Q: What is the target, and where is the site?

A: It is the co-chaperonin GroES from Mycoplasma genitalium. The site spans several strands and loops, along with the N-terminus and the basic C-terminal tail. All structures and binding outcomes here are computed predictions, not measurements.

Q: Here is the target sequence: MNITPIHDNVLVSLVESNKEEVSKKGIITSLASNDKSDANANKGIVIALGAGPAYGKTEKPKYAFGVGDIIYFKEYSGISFENEGNKYKIIGFEDVLAFEKPESGKQRKR

The starting antibody Fv is: VH: EVQLVESGGGLVKPGGSLRLSCAASGFTFSSYWMHWVRQTPEKRLEWVATINTKGDKTYFPDSVKGRFTISRDNAKNSLYLQMNSLRAEDTAVYYCARDLVFGDIPFFQPMGVWGQGTTVTVSS VL: DIVMTQTPLSLSVTPGQPASISCKSSQRLTNPYGVNLLNWYLQKPGQSPQLLIYYVSNRLSGVPDRFSGSGSGTDFTLKISRVEAEDVGVYYCMQTVQTPLTFGGGTKVEIK

How are residues named?

A: HC and LC mark the binder's heavy and light chains, and other residues belong to the target. Numbering is sequential along each chain. Edits are made on the working design, the best so far.

Q: What does HC F107G + LC Y33F do?

A: Computed binding goes down. CDR-H3 loses a ring and CDR-L1 a hydroxyl, but neither this design nor the start is placed reliably on the target, so contacts cannot say why.

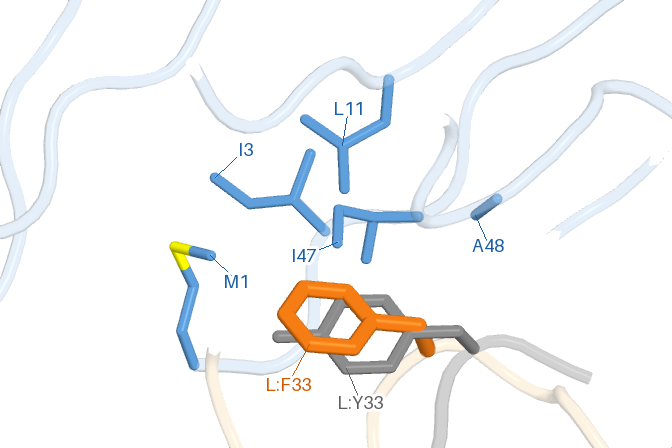
LC Y33F is shown near target M1, L11 and I47, with the old side chain gray, the new one orange and target residues blue. Only one of the repeated predictions is pictured each time, with dashes for its possible hydrogen bonds; the description keeps to bonds found in a majority of the models.

Q: And HC L100F + HC D104N + LC N58D?

A: The modelled interface deteriorates. CDR-H3 gains bulk and loses a negative charge while CDR-L2 gains one, with no dependable pose to interpret.

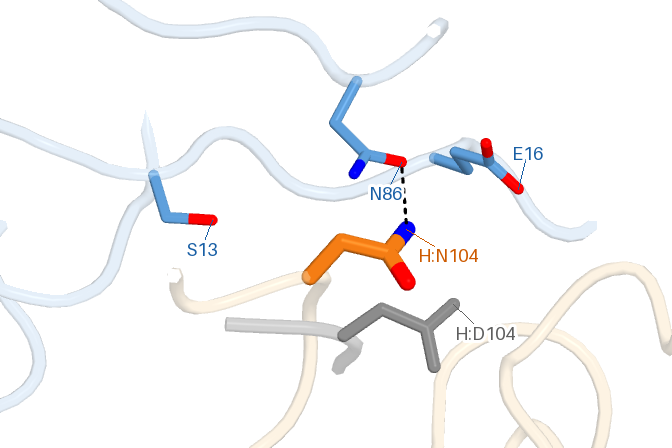
HC D104N appears with target S13, E16 and N86.

Q: What about HC I105F alone?

A: It lowers computed binding. An aromatic ring may suit this CDR-H3 position less than a branched side chain, though its placement is uncertain.

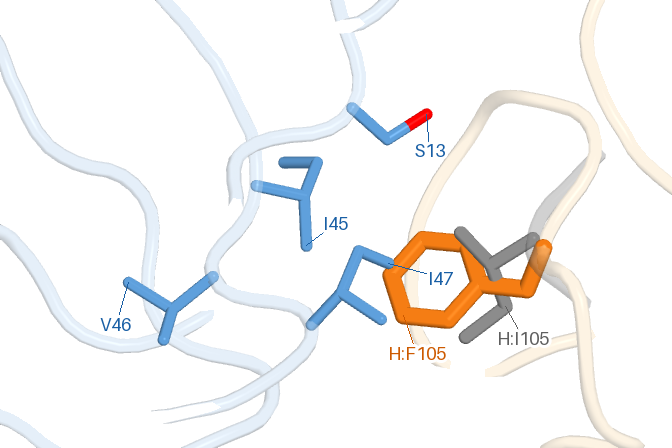
HC I105F is drawn with target S13, I45 and I47.

Q: How does LC P32S + LC N58Y fare?

A: Computed binding falls. Removing a CDR-L1 proline and adding a CDR-L2 ring leaves the docking unresolved.

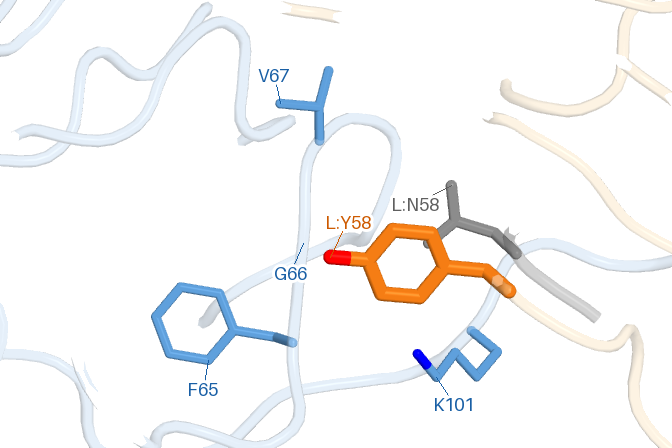
LC N58Y is shown beside target G66, V67 and K101.

Q: What comes of HC F102Y + HC I105V + LC L60K?

A: The modelled interface worsens, again without trustworthy contacts to explain it. The start remains the working design.

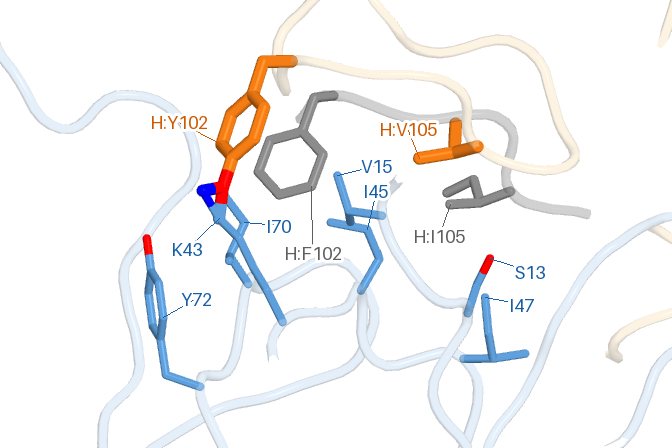
HC F102Y + HC I105V appears with target V15, I45 and I47.

Q: And HC S31D + LC Y33F?

A: Computed binding goes up, and this becomes the working design. A credible pose emerges, with LC F33 against target M1, L11, I47 and A48, a nonpolar patch that plausibly suits a ring without a hydroxyl. HC D31, in CDR-H1, makes no consistent contact, but the pairing prevents crediting either edit alone.

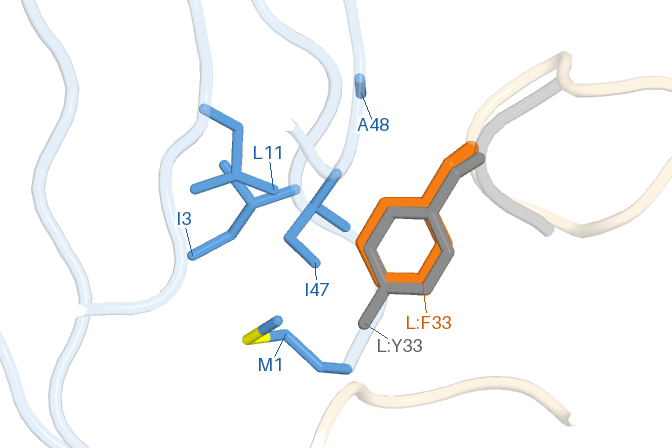
LC Y33F is drawn among target M1, L11, I47 and A48.

Q: What does LC V35Y do?

A: Computed binding drops sharply. This CDR-L1 valine rests on target V67, and with tyrosine the pose becomes unreliable, suggesting too little room for a ring.

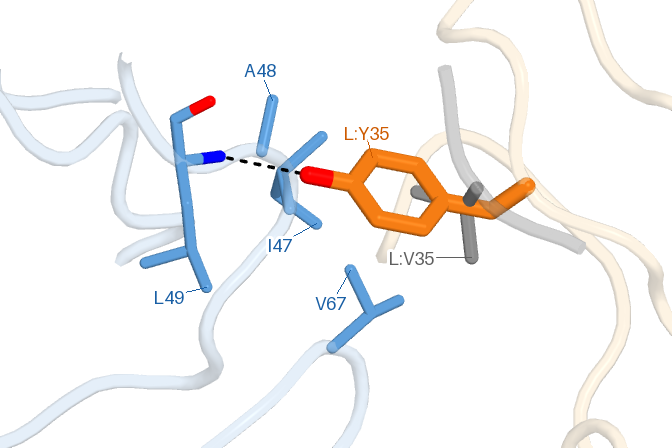
LC V35Y is shown with target I47, A48 and V67.

Q: How about HC S30D + LC Y55L + LC R59D?

A: The modelled interface deteriorates. HC D30 gains a salt bridge to target K36, and LC D59 leans on K101, which the arginine only grazes. However, LC L55 keeps V67 while losing the tyrosine's contact with G68, and CDR-H3 loses packing on target I45 and I47. Those losses may outweigh the new charge pair.

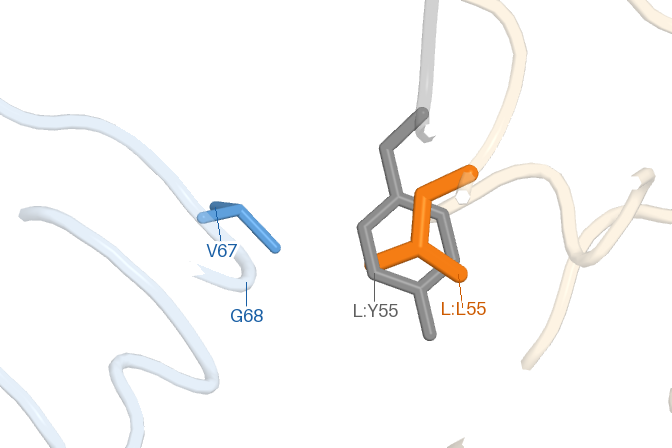
LC Y55L appears beside target V67 and G68.

Q: And HC V101L + HC F102Y?

A: Computed binding declines. In the working design, HC V101 touches target I45, I70 and P102, while HC F102 covers V15, K43, I45 and I70. Enlarging both leaves the pose uncertain, and either could be responsible.

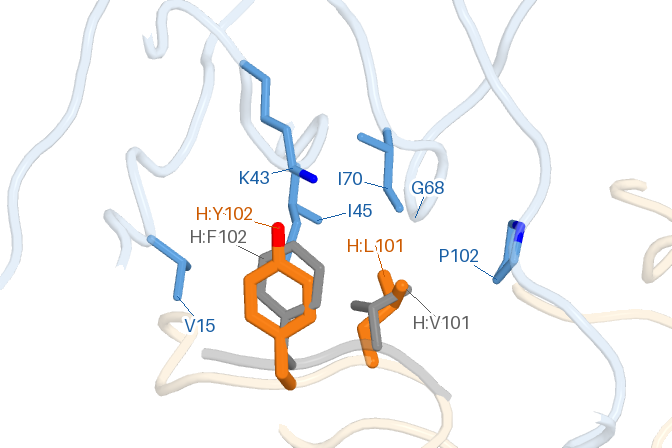
HC V101L + HC F102Y is drawn with target V15, I45, I70 and P102.

Q: What happens with LC F33V?

A: The modelled interface deteriorates badly, and no reliable pose remains. Valine is nonpolar too, but probably too short to span target M1, L11, I47 and A48 as the ring does.

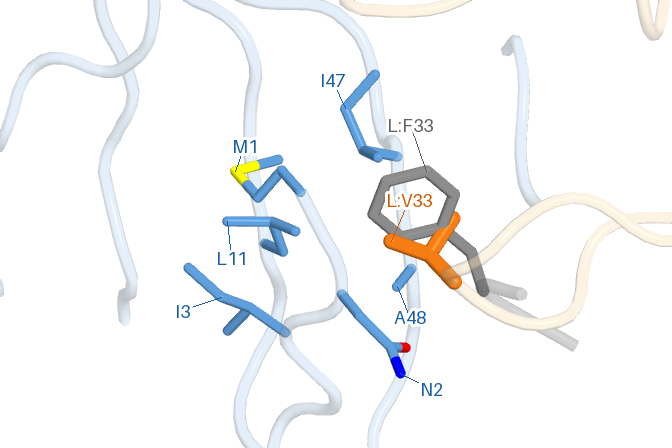
LC F33V is shown among target M1, L11, I47 and A48.

Q: What about HC G112Q + LC F33L + LC V35F?

A: Computed binding falls steeply, and the docking becomes doubtful. The edits add a side chain where HC G112 skims target S104 and G105, remove the LC F33 ring, and add bulk beside target V67. Any of these could contribute.

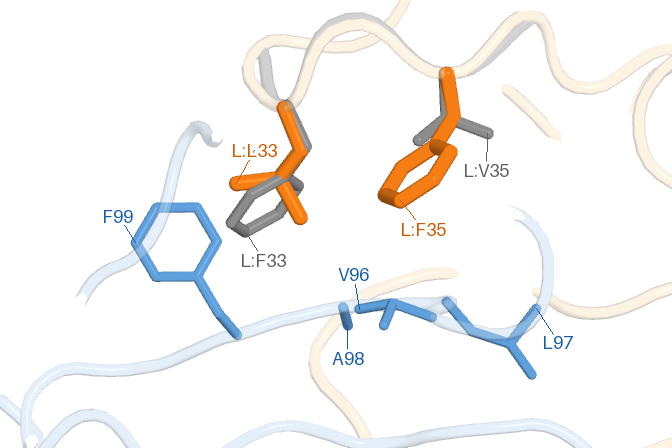
LC F33L + LC V35F appears with target V96, L97, A98 and F99, with the old binder laid onto the new pose.

Q: How does HC V101N + HC F108L + LC V35T fare?

A: The modelled interface improves slightly, and all three edits carry forward. HC N101 keeps target I45 and P102, gives up I70, and hydrogen-bonds to the G68 backbone, which valine's side chain cannot do. LC T35, similar in size to valine, still meets V67. HC position 108 has no stable contact before or after. The new bond may help, but its effect is not isolated.

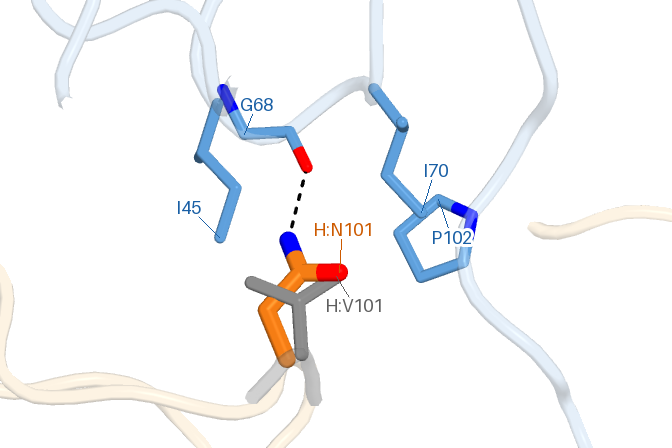
HC V101N is drawn with target I45, G68, I70 and P102.

Q: And HC L100H?

A: There is a large drop in computed binding. The leucine lies against target P102, whereas histidine yields no dependable pose. A polar, flat ring is probably a poor substitute at that nonpolar contact.

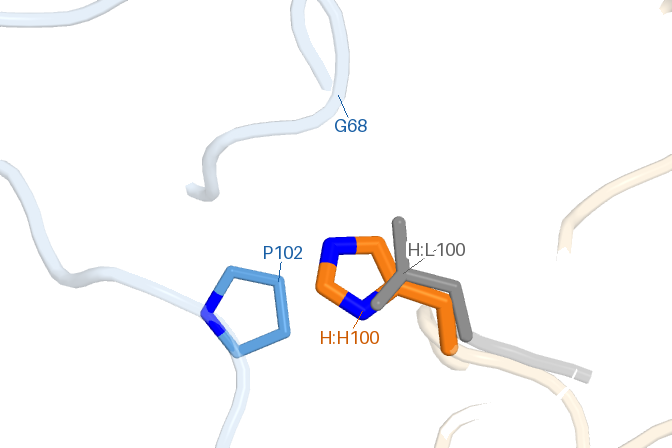
HC L100H is shown beside target G68 and P102.

Q: What does HC F107Y + HC V113Q + LC S61Y do?

A: Computed binding goes down. All three add hydrogen bonds: HC Y107 to the target backbone at V46 and I47, HC Q113 to that at G105 and K106, and LC Y61 to R108. Meanwhile, HC R98 loses its salt bridge with target E103, and LC G46 its backbone bond with R110. The new bonds may not repay the cost of taking polar groups out of water.

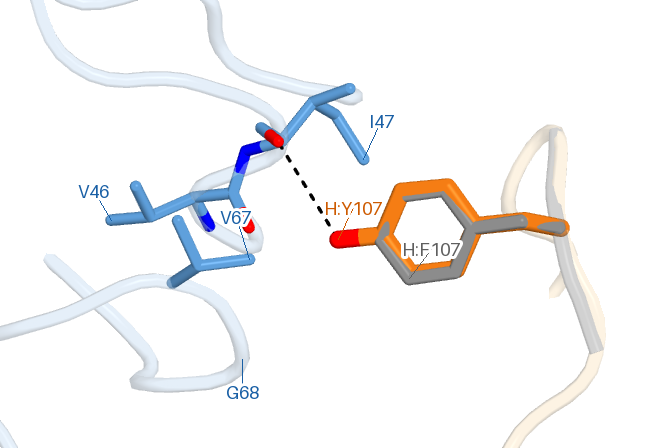
HC F107Y appears with target V46, I47 and V67.

Q: How about HC D31S + HC N101I + HC F102Y?

A: Computed binding holds about level, so the working design stays. HC S31 gains hydrogen bonds to target S17 and N18, and HC Y102 trades K43 for E16 and S17. HC I101 touches G68 but loses the backbone bond. Gains and losses may cancel.

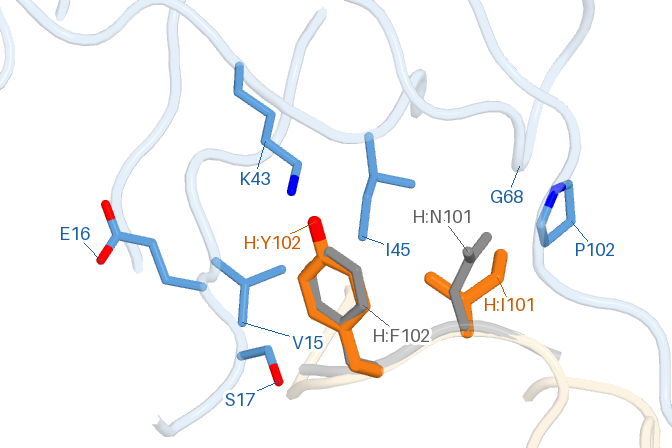
HC N101I + HC F102Y is drawn with target E16, S17, I45 and G68.

Q: And HC F107I?

A: The modelled interface is about as good as before, and the edit is not kept. Both side chains rest on target I47, so that contact seems to accept nonpolar bulk with or without a ring.

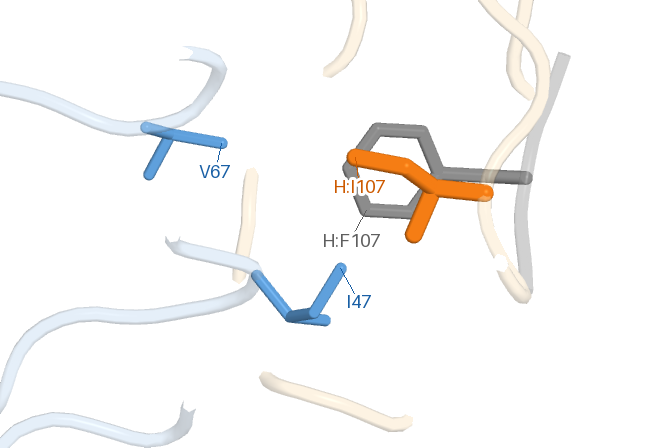
HC F107I is shown near target I47 and V67.

Q: What comes of LC L60S?

A: Computed binding edges up, making this the working design. In CDR-L2, serine only brushes target S104, where leucine sits against it. HC V113 picks up S104, while HC R98 loses its salt bridge to E103. These shifts do not clearly explain the small gain.

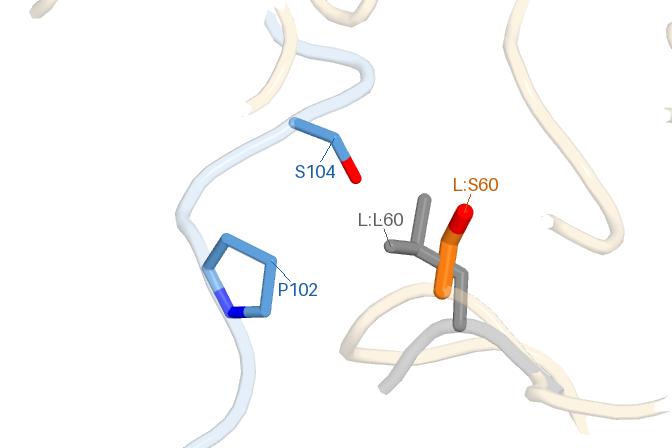
LC L60S appears beside target P102 and S104.

Q: What about HC N101L?

A: The modelled interface deteriorates. Leucine keeps target I45 and P102 and adds packing on G68 and I70, but forfeits the bond to the G68 backbone. Since isoleucine is tolerated alongside other edits, leucine's shape may matter as well as the lost bond.

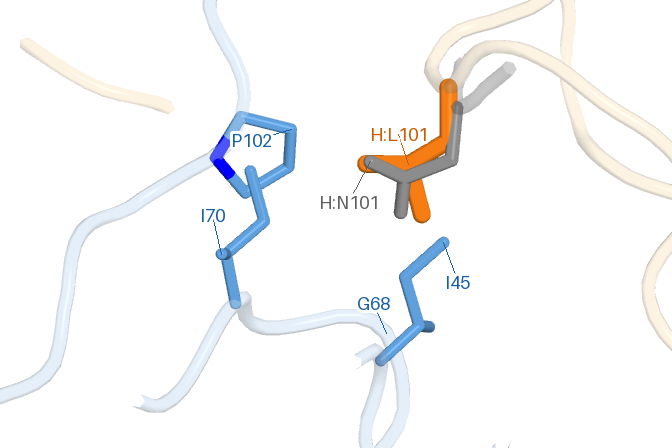
HC N101L is drawn among target I45, G68, I70 and P102.

Q: And HC F102Y + HC I105V + LC N58T?

A: Computed binding rises, and the edits are kept. HC Y102 adds target E16 and I45 to the phenylalanine's current contacts, V15 and S17, while the shorter HC V105 eases away from I45 and I47. LC T58 meets G66 and hydrogen-bonds to the V67 backbone, where asparagine makes only glancing contact. The same HC pair lowers computed binding when added to the start with LC L60K, so LC T58 or the intervening edits probably matter.

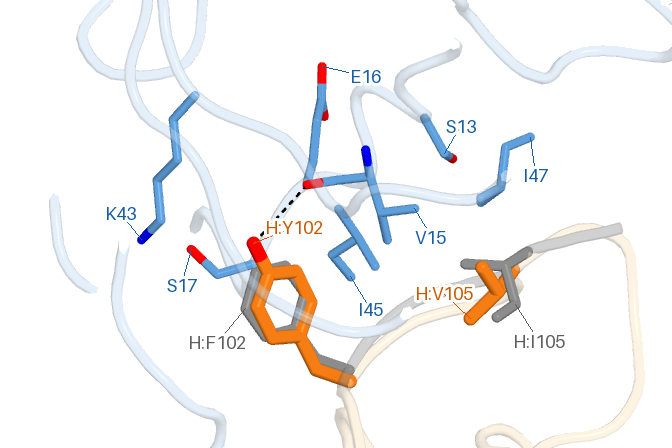
HC F102Y + HC I105V is shown with target V15, E16, S17, I45 and I47.

Q: Which design is best overall?

A: That one. Its computed binding is far above the start's, though the modelled interface is only moderately certain. It carries HC S31D + V101N + F102Y + I105V + F108L and LC Y33F + V35T + N58T + L60S.

Its sequence is: VH: EVQLVESGGGLVKPGGSLRLSCAASGFTFSDYWMHWVRQTPEKRLEWVATINTKGDKTYFPDSVKGRFTISRDNAKNSLYLQMNSLRAEDTAVYYCARDLNYGDVPFLQPMGVWGQGTTVTVSS VL: DIVMTQTPLSLSVTPGQPASISCKSSQRLTNPFGTNLLNWYLQKPGQSPQLLIYYVSTRSSGVPDRFSGSGSGTDFTLKISRVEAEDVGVYYCMQTVQTPLTFGGGTKVEIK

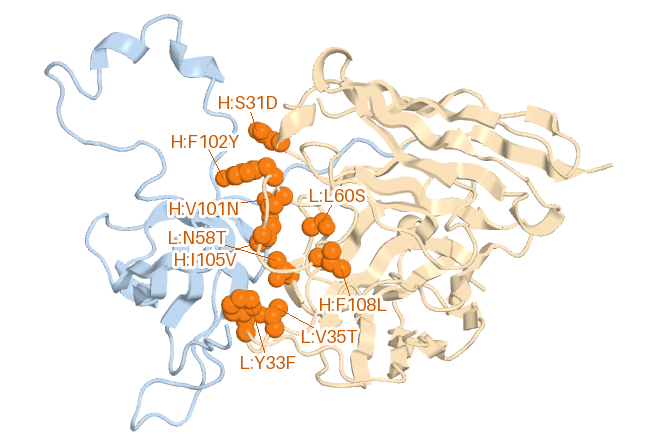
The whole final complex shows the target in pale blue and the binder in pale orange, with side chains that differ from the start as orange spheres.

Q: What does this target want from a binder?

A: The predictions favor nonpolar contacts of the proper size: phenylalanine at LC 33 over target M1, L11 and I47, leucine at HC 100 against P102, and phenylalanine or isoleucine at HC 107 on I47. The best design also has a ring at HC 102 over target V15 and I45, and LC Y54 and LC Y55 against V67 and G68.

Around these, they favor compact polar residues that reach the target's backbone: HC N101 to G68, LC T58 to V67 and, in the best design, LC T35 to I47 and HC D31 to N18. Each arrives with other edits, so their separate contributions remain uncertain.

They disfavor a ring at LC 35, a smaller side chain at LC 33, histidine at HC 100 and leucine at HC 101. Extra salt bridges or hydrogen bonds are no guarantee of higher computed binding when existing contacts are lost along the way.